# Substitutions in a nanobody against an HMA domain-containing protein

The target is an HMA domain-containing protein from Bacillota: MVQVTLEIDGMMCGMCEAHVGDAIRKQLPEARKVSASAGKGEVRFLLENELPKPMLEHELHRAIDPLGYRLLSVAIGEPEVKKGFFHFGA

The starting nanobody, numbered sequentially along its chain: QVQLVESGGGLVQAGGSLRLSCAASGSISSIRYMGWYRQAPGKQRELVAVINSRGVTAYADSVEGRSTISSDNAKNTVYLQLSSLKPEDTAVYYCNALSASRSLGGGLDSYWGQGTQVTVSS

Here is the predicted structure of the unmutated complex.
Amino acid sequence: MVQVTLEIDGMMCGMCEAHVGDAIRKQLPEARKVSASAGKGEVRFLLENELPKPMLEHELHRAIDPLGYRLLSVAIGEPEVKKGFFHFGA
Amino acid sequence: QVQLVESGGGLVQAGGSLRLSCAASGSISSIRYMGWYRQAPGKQRELVAVINSRGVTAYADSVEGRSTISSDNAKNTVYLQLSSLKPEDTAVYYCNALSASRSLGGGLDSYWGQGTQVTVSS
Repeated sequence: MVQVTLEIDGMMCGMCEAHVGDAIRKQLPEARKVSASAGKGEVRFLLENELPKPMLEHELHRAIDPLGYRLLSVAIGEPEVKKGFFHFGA
Repeated sequence: QVQLVESGGGLVQAGGSLRLSCAASGSISSIRYMGWYRQAPGKQRELVAVINSRGVTAYADSVEGRSTISSDNAKNTVYLQLSSLKPEDTAVYYCNALSASRSLGGGLDSYWGQGTQVTVSS
């Protein structure tokens, strides 16, 4: 299991967080615990099986670019497990 | 519940070409990605190429344009065309499928073939 962390430009509000989250879940049904933060310009989610980074980036651009936001970076790493301080749009 | 059968491996001279095939059967409608990996003696298994259900391909840097992955959806088969082969390409080549999981929580299930040996002589 790996954690994917995205930097996204242009996500300004809680409704934008929901739209990005929904787009990622639709494009990557295998994504788990999708969490978007407009304040940080950040989206995080888990994958059970790691995709090759070029394929992952393609899938993410396909989800995010039509919404008019800019995907600035994709980082793949070990999951962070921290209680209660990252809530999607809450 | 996905079975993968590789074929096309063998002995080839340096500079030669081979086409590997991987036929998928079983619950193939759930396959999201198919790919090829290789493992040389004493080394870790490494990605060679991957293709998704829309035909988008991605390659490992180590094969830098000497391989091409393609699919024939009518036959549920993916191919790996290897060209300009070098002795360092000698490895067991494994087919992989990542299939949508039916279990709670989603994710991808990974299926592997038994592998096909590619040997490149100088």

All structures and binding effects here are computed, not measured.

1. With asparagine in place of the binder's Val56, threonine in place of Ala58 and phenylalanine in place of Leu108, does it become less sticky? Yes, it is predicted to, so the starting design stays the reference. In CDR2, Val56 rests against target Met55 and His58, and Ala58 grazes target Pro54 and Met55. In CDR3, Leu108 meets target Glu30 and Asn49. The variant has no reliable pose, leaving the cause open.

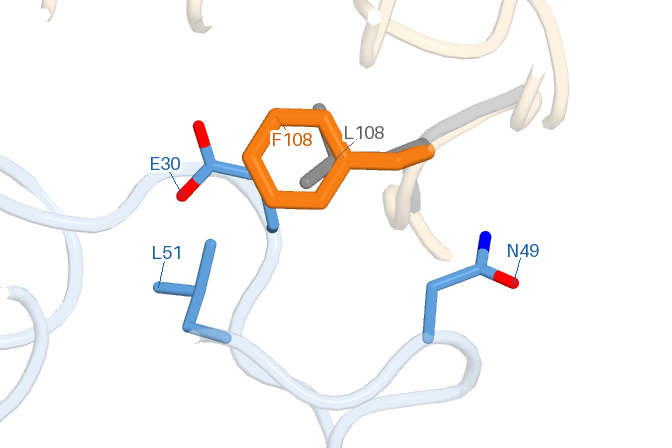
Phenylalanine in place of Leu108 near target Glu30, Asn49 and Leu51, with the old side chain gray, the new orange and target residues blue. These views use one predicted model apiece and draw its polar contacts as dashes; a bond that most other predictions lack is treated as absent in the text.

2. Do methionine in place of Ala58 and arginine in place of Gly105 weaken or strengthen the grip? They weaken the predicted grip. Ala58 and CDR3's Gly105, which brushes target Arg32, are small residues that may have little room to grow, but the variant's placement is too uncertain to tell.

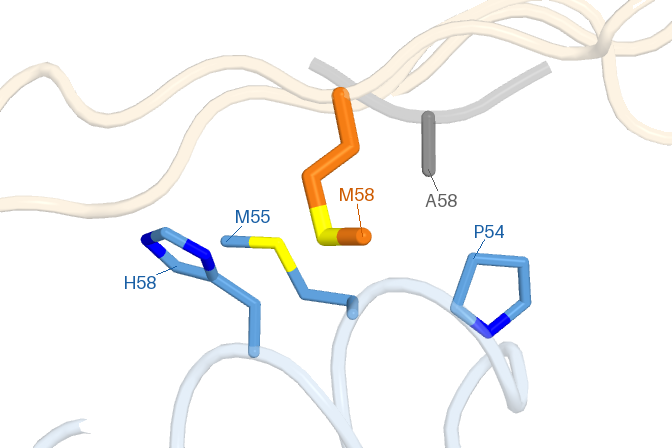
Methionine in place of Ala58, with target Pro54, Met55 and His58.

3. What happens with glutamate in place of Gly106 and tryptophan in place of Leu108? Predicted binding weakens. Both original CDR3 residues hydrogen-bond through backbone, Gly106 to target Arg32 and Leu108 to target Asn49. Larger side chains might disturb the loop, though no dependable pose shows this.

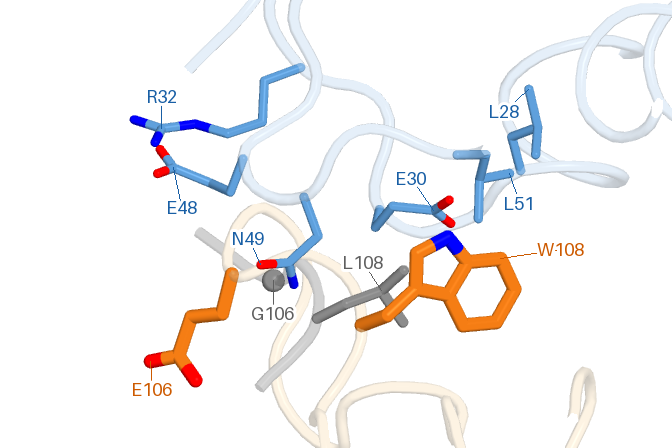
Glutamate in place of Gly106 and tryptophan in place of Leu108, near target Glu30, Arg32 and Asn49.

4. How do methionine in place of Tyr33, lysine in place of Arg54 and tyrosine in place of Leu108 affect binding strength? It decreases in the prediction. CDR1's Tyr33 lies against target Leu51 and Met55 and hydrogen-bonds to target Glu59, which also forms a salt bridge with CDR2's Arg54. Methionine lacks tyrosine's hydroxyl, a possible cost, but the new contacts are unresolved.

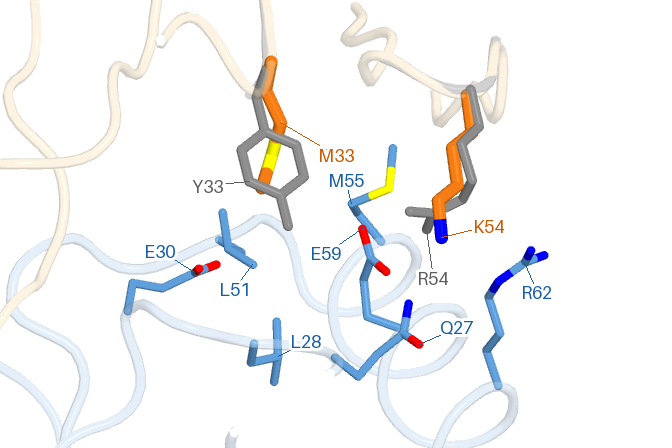
Methionine in place of Tyr33 and lysine in place of Arg54, overlaid on the reference pose near target Leu51, Met55, Glu59 and Arg62.

5. With valine in place of Asn52, asparagine in place of Val56 and lysine in place of Gly107, is the binder less sticky? Yes, as modelled. CDR2's Asn52 touches target Met55 and hydrogen-bonds to target Glu59, while CDR3's Gly107 skims target Glu30. Valine's side chain cannot make that bond, and asparagine makes position 56 polar. Either could matter, but the pose is unreliable.

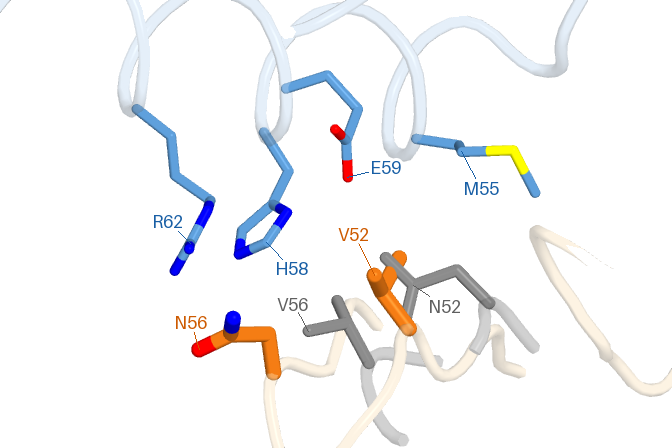
Valine in place of Asn52 and asparagine in place of Val56, near target Met55, His58 and Glu59.

6. Do leucine in place of Tyr33, tyrosine in place of Ile51 and isoleucine in place of Val56 loosen or tighten the grip? They are expected to loosen it. Leucine cannot reproduce Tyr33's hydrogen bond to target Glu59, and CDR2's Ile51, which only grazes target Met55, becomes bulkier. With no trustworthy pose, the effects cannot be separated.

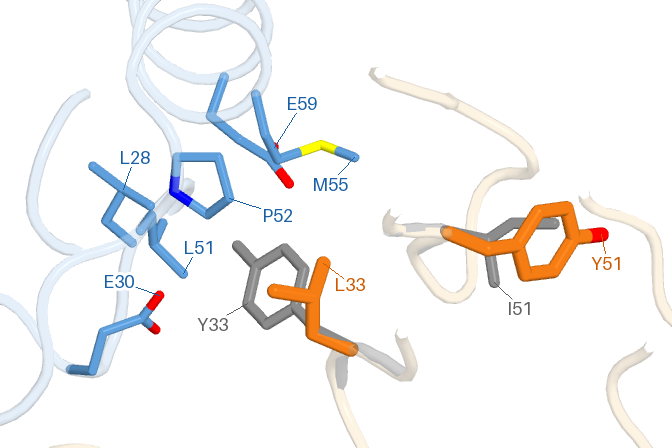
Leucine in place of Tyr33 and tyrosine in place of Ile51, overlaid on the reference pose near target Leu51, Met55 and Glu59.

7. What if we go with methionine in place of Val50 and serine in place of Ala100? Predicted binding improves, and this variant becomes the reference. In CDR2, methionine keeps valine's hydrophobic contact with target Pro52 and Met55. CDR3's position 100 has no steady partner before or after, while Leu108 now nestles against target Asn49. These contacts do not reveal which substitution helps.

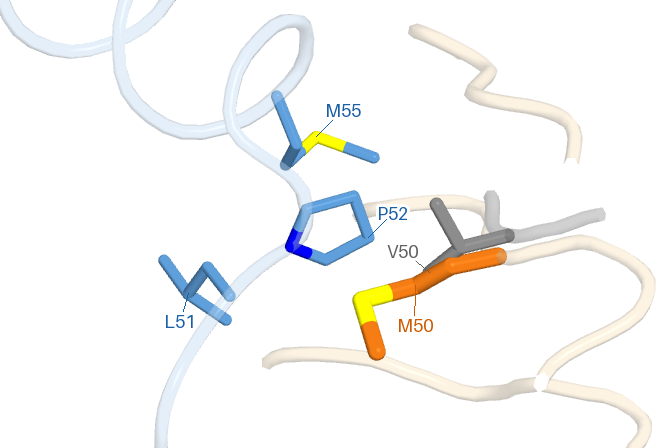
Methionine in place of Val50, with target Leu51, Pro52 and Met55.

8. What is the impact of leucine in place of Ile51, threonine in place of Leu98 and arginine in place of Gly105? Computed binding strength drops sharply. Ile51 and CDR3's Leu98 lightly touch target Met55 and Leu51 respectively, and Gly105's backbone now bonds to target Arg32. Glycine's flexibility may matter there, but the variant cannot be placed with confidence.

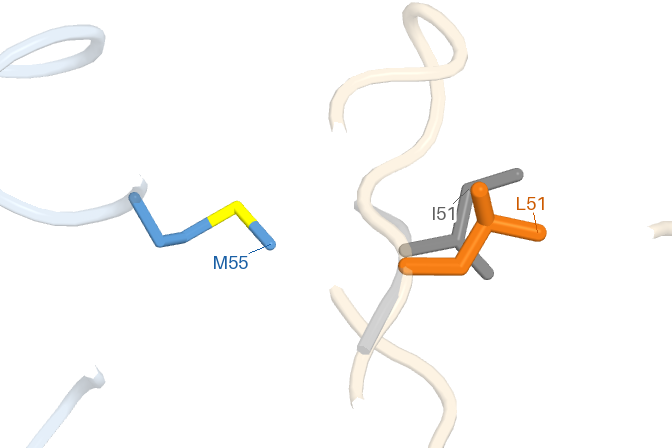
Leucine in place of Ile51, beside target Met55.

9. With asparagine in place of Arg32, leucine in place of Val56 and aspartate in place of Gly107, does the binder lose stickiness? Yes, a great deal, by prediction. The binder's Arg32, in CDR1, forms a salt bridge with target Glu30 and also meets target Gln27 and Pro29. Removing its charge while adding an acid near target Glu30 and Glu48 plausibly hurts, though no firm pose confirms it.

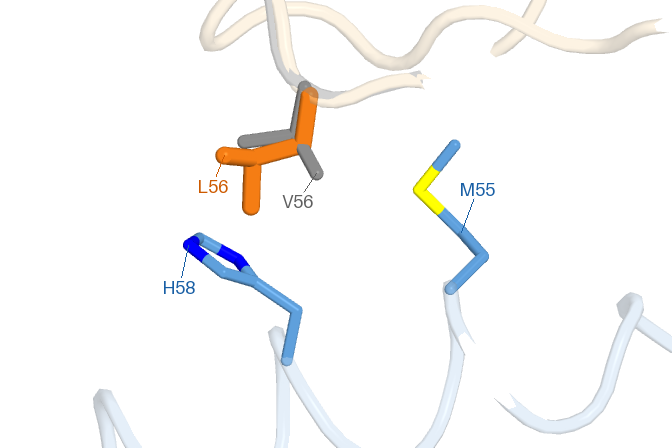
Leucine in place of Val56, overlaid on the reference pose with target Met55 and His58.

10. Do alanine in place of Leu98 and alanine in place of Gly107 weaken or strengthen the grip? They greatly weaken the modelled grip. The original residues only brush the target, Leu98 at Leu51 and Gly107 at Glu30 and Glu48, and the variant's pose is uncertain. Such light contacts explain little, so loop shape may be involved.

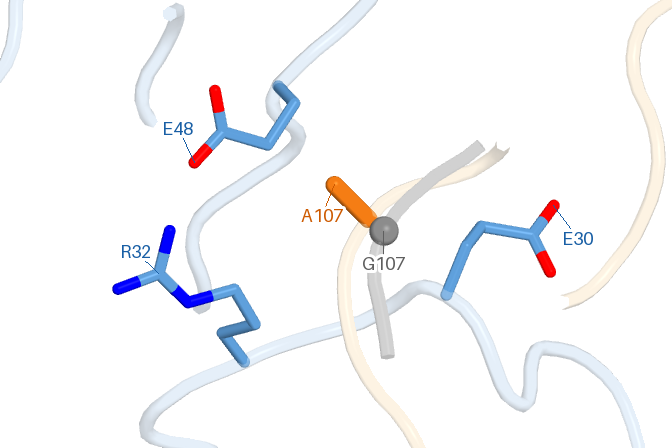
Alanine in place of Gly107, near target Glu30, Arg32 and Glu48.

11. What happens with serine in place of Arg54 and isoleucine in place of Val56? Binding is predicted to weaken. Isoleucine keeps valine's contacts with target Met55 and His58. Serine avoids arginine's like-charge encounter with target Arg62, but gives up the salt bridge to target Glu59 and hardly reaches Arg62. The lost pairing seems the likelier cause.

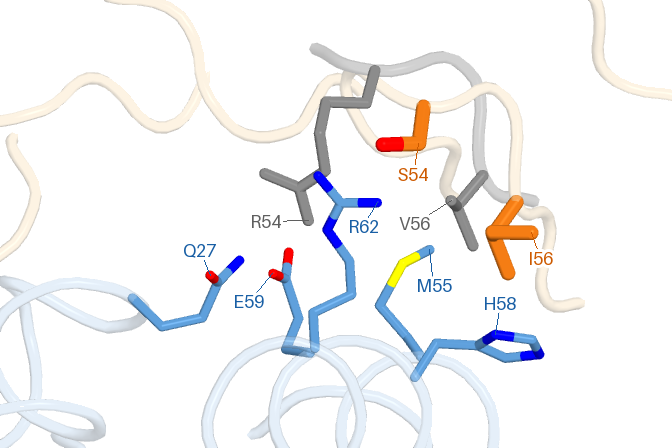
Serine in place of Arg54 and isoleucine in place of Val56, near target Met55, His58, Glu59 and Arg62.

12. How do valine in place of Met50, glutamate in place of Arg54 and phenylalanine in place of Leu108 affect binding strength? It increases in the prediction, making this the reference. Valine retains target Pro52 and Met55. Glu54 trades the bridge to target Glu59 for one to Arg62, turning a repulsion into an attraction. Phe108 keeps contact with target Glu30 and the bond to Asn49, adding contact with target Leu47 and a backbone bond with Glu48. Ser100 now hydrogen-bonds to target Glu30, and Leu98 settles against target Leu51. No substitution earns sole credit, but Phe108, also present in the first variant, evidently can fit.

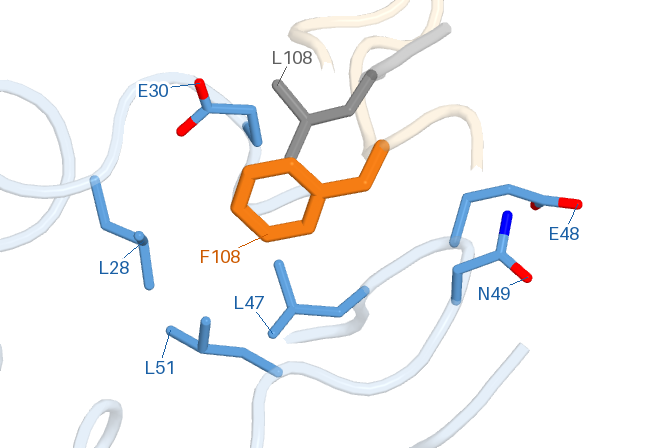
Phenylalanine in place of Leu108, near target Glu30, Leu47, Glu48 and Asn49.

13. With lysine in place of Gly107 and arginine in place of Ser110, is the binder less sticky? Yes, it is expected to be. Position 107 loses its backbone bond with target Glu30, and CDR3's position 110 swaps contact with target Asn49 for a bond to target Glu50's backbone. Phe108 loses target Leu47 and Glu48, and Asn52 its bond to target Glu59. Positive charge apparently cannot compensate for a disturbed fit.

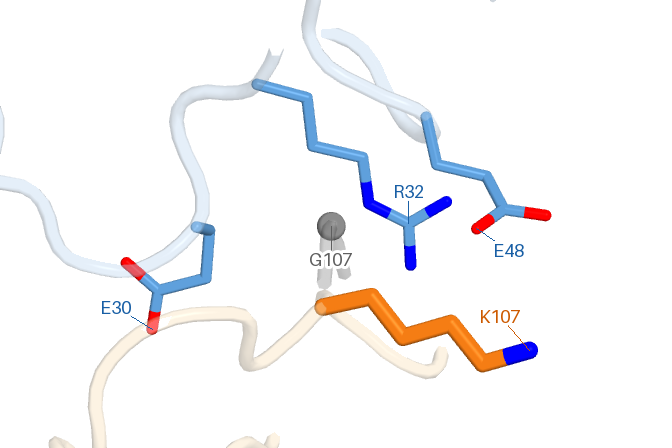
Lysine in place of Gly107, near target Glu30, Arg32 and Glu48.

14. Do arginine in place of Glu54 and alanine in place of Ser100 loosen or tighten the grip? They loosen it in the model. Arginine faces target Arg62 with like charge where glutamate formed a salt bridge, and alanine lacks serine's hydroxyl for bonding to target Glu30. Both losses probably contribute.

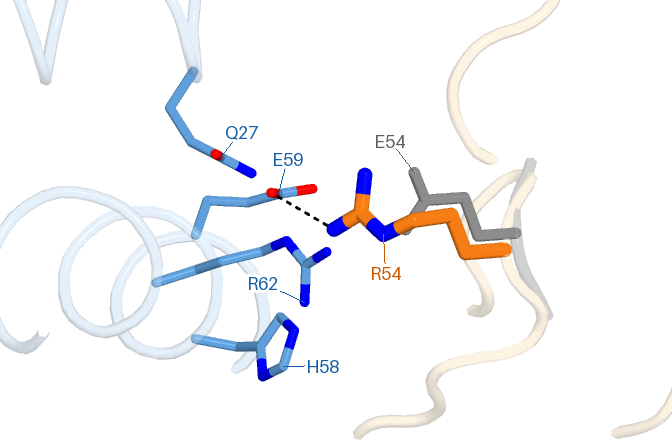
Arginine in place of Glu54, near target His58, Glu59 and Arg62.

15. What if we go with phenylalanine in place of Leu98 and arginine in place of Phe108? Predicted binding gets much weaker. Leu98 fits against target Leu51, and Phe108 against target Glu30 and Leu47. Extra bulk at 98 or charge at 108 could spoil this fit, but no credible pose distinguishes them.

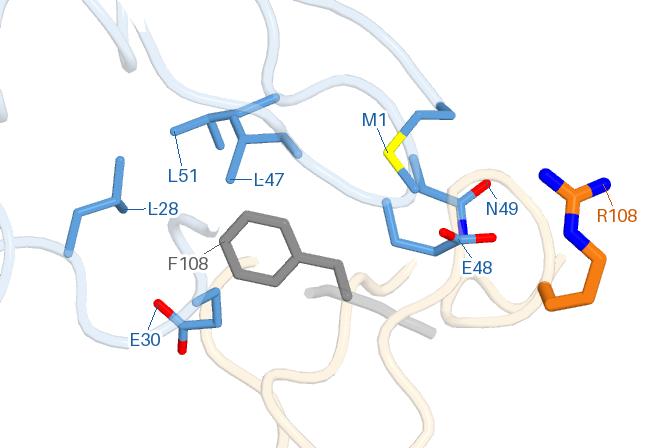
Arginine in place of Phe108, overlaid on the reference pose near target Glu30, Leu47, Glu48 and Asn49.

16. What is the impact of aspartate in place of Ser100, serine in place of Asp109 and aspartate in place of Ser110? Computed binding strength falls steeply. Ser100 bonds to target Glu30, while CDR3's Asp109 and Ser110 sit by target Asn49. Aspartate at 100 would likely repel Glu30, although the new contacts are unknown.

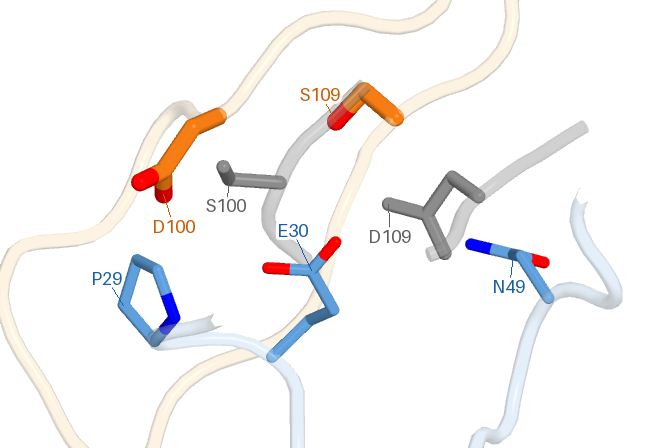
Aspartate in place of Ser100 and serine in place of Asp109, near target Pro29, Glu30 and Asn49.

17. With lysine in place of Arg32, lysine in place of Ser53 and alanine in place of Gly106, is the binder less sticky? No, it is predicted to be stickier, and becomes the reference. Lys32 keeps the salt bridge and lies against target Glu30, losing the bond to target Gln27. CDR2's position 53 still has no steady partner, and position 106 remains peripheral. Gly105's backbone bond moves from target Arg32 to Pro29. The loops may sit better, but no substitution is isolated.

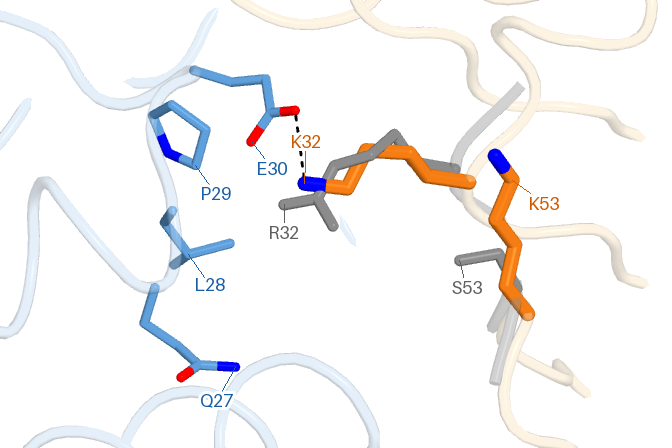
Lysine in place of Arg32 and of Ser53, with target Gln27, Pro29 and Glu30.

18. Do phenylalanine in place of Lys32 and glycine in place of Ser100 weaken or strengthen the grip? They weaken the predicted grip severely. The variant has no dependable pose, but it removes both the charge and the hydroxyl that engage target Glu30, a likely explanation.

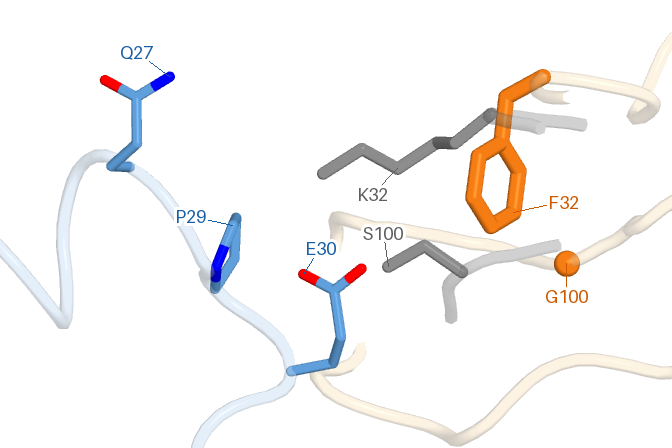
Phenylalanine in place of Lys32 and glycine in place of Ser100, near target Gln27, Pro29 and Glu30.

Variant 17 is the best overall, predicted to bind far better than the start and with a confidently modelled interface. It carries Lys32, Lys53, Glu54, Ser100, Ala106 and Phe108: QVQLVESGGGLVQAGGSLRLSCAASGSISSIKYMGWYRQAPGKQRELVAVINKEGVTAYADSVEGRSTISSDNAKNTVYLQLSSLKPEDTAVYYCNALSSSRSLGAGFDSYWGQGTQVTVSS

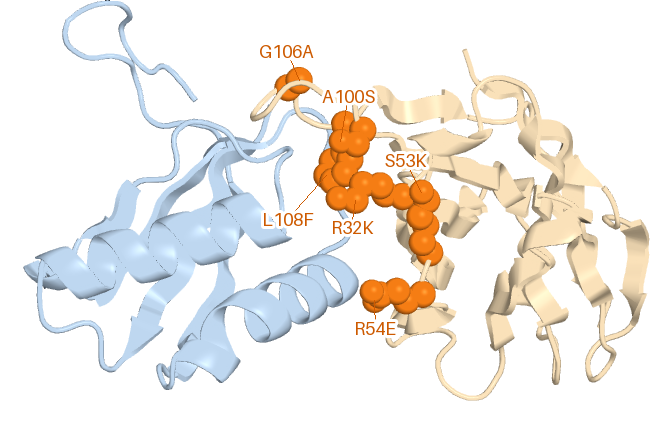
The final complex, with the target pale blue, the binder pale orange and side chains that differ from the start as orange spheres.

What does this target want from a binder? The predictions favor a positive residue at binder position 32 and serine at 100 for target Glu30, and glutamate at 54 opposite target Arg62. They favor covering target Leu51, Pro52, Pro54, Met55 and His58 with the binder's largely hydrophobic Tyr33, framework Leu47, Val50, Val56, Ala58 and Leu98, with Tyr33's hydroxyl reaching target Glu59. In CDR3, they favor phenylalanine at 108 against target Glu30 and Leu47, and glycines at 105 and 107 making backbone bonds with target Pro29 and Glu30.

The predictions disfavor new acids near target Glu30, an uncharged position 32, and replacing Tyr33, Leu98, Gly105 or Gly107. Because every variant combines substitutions, these preferences remain inferences.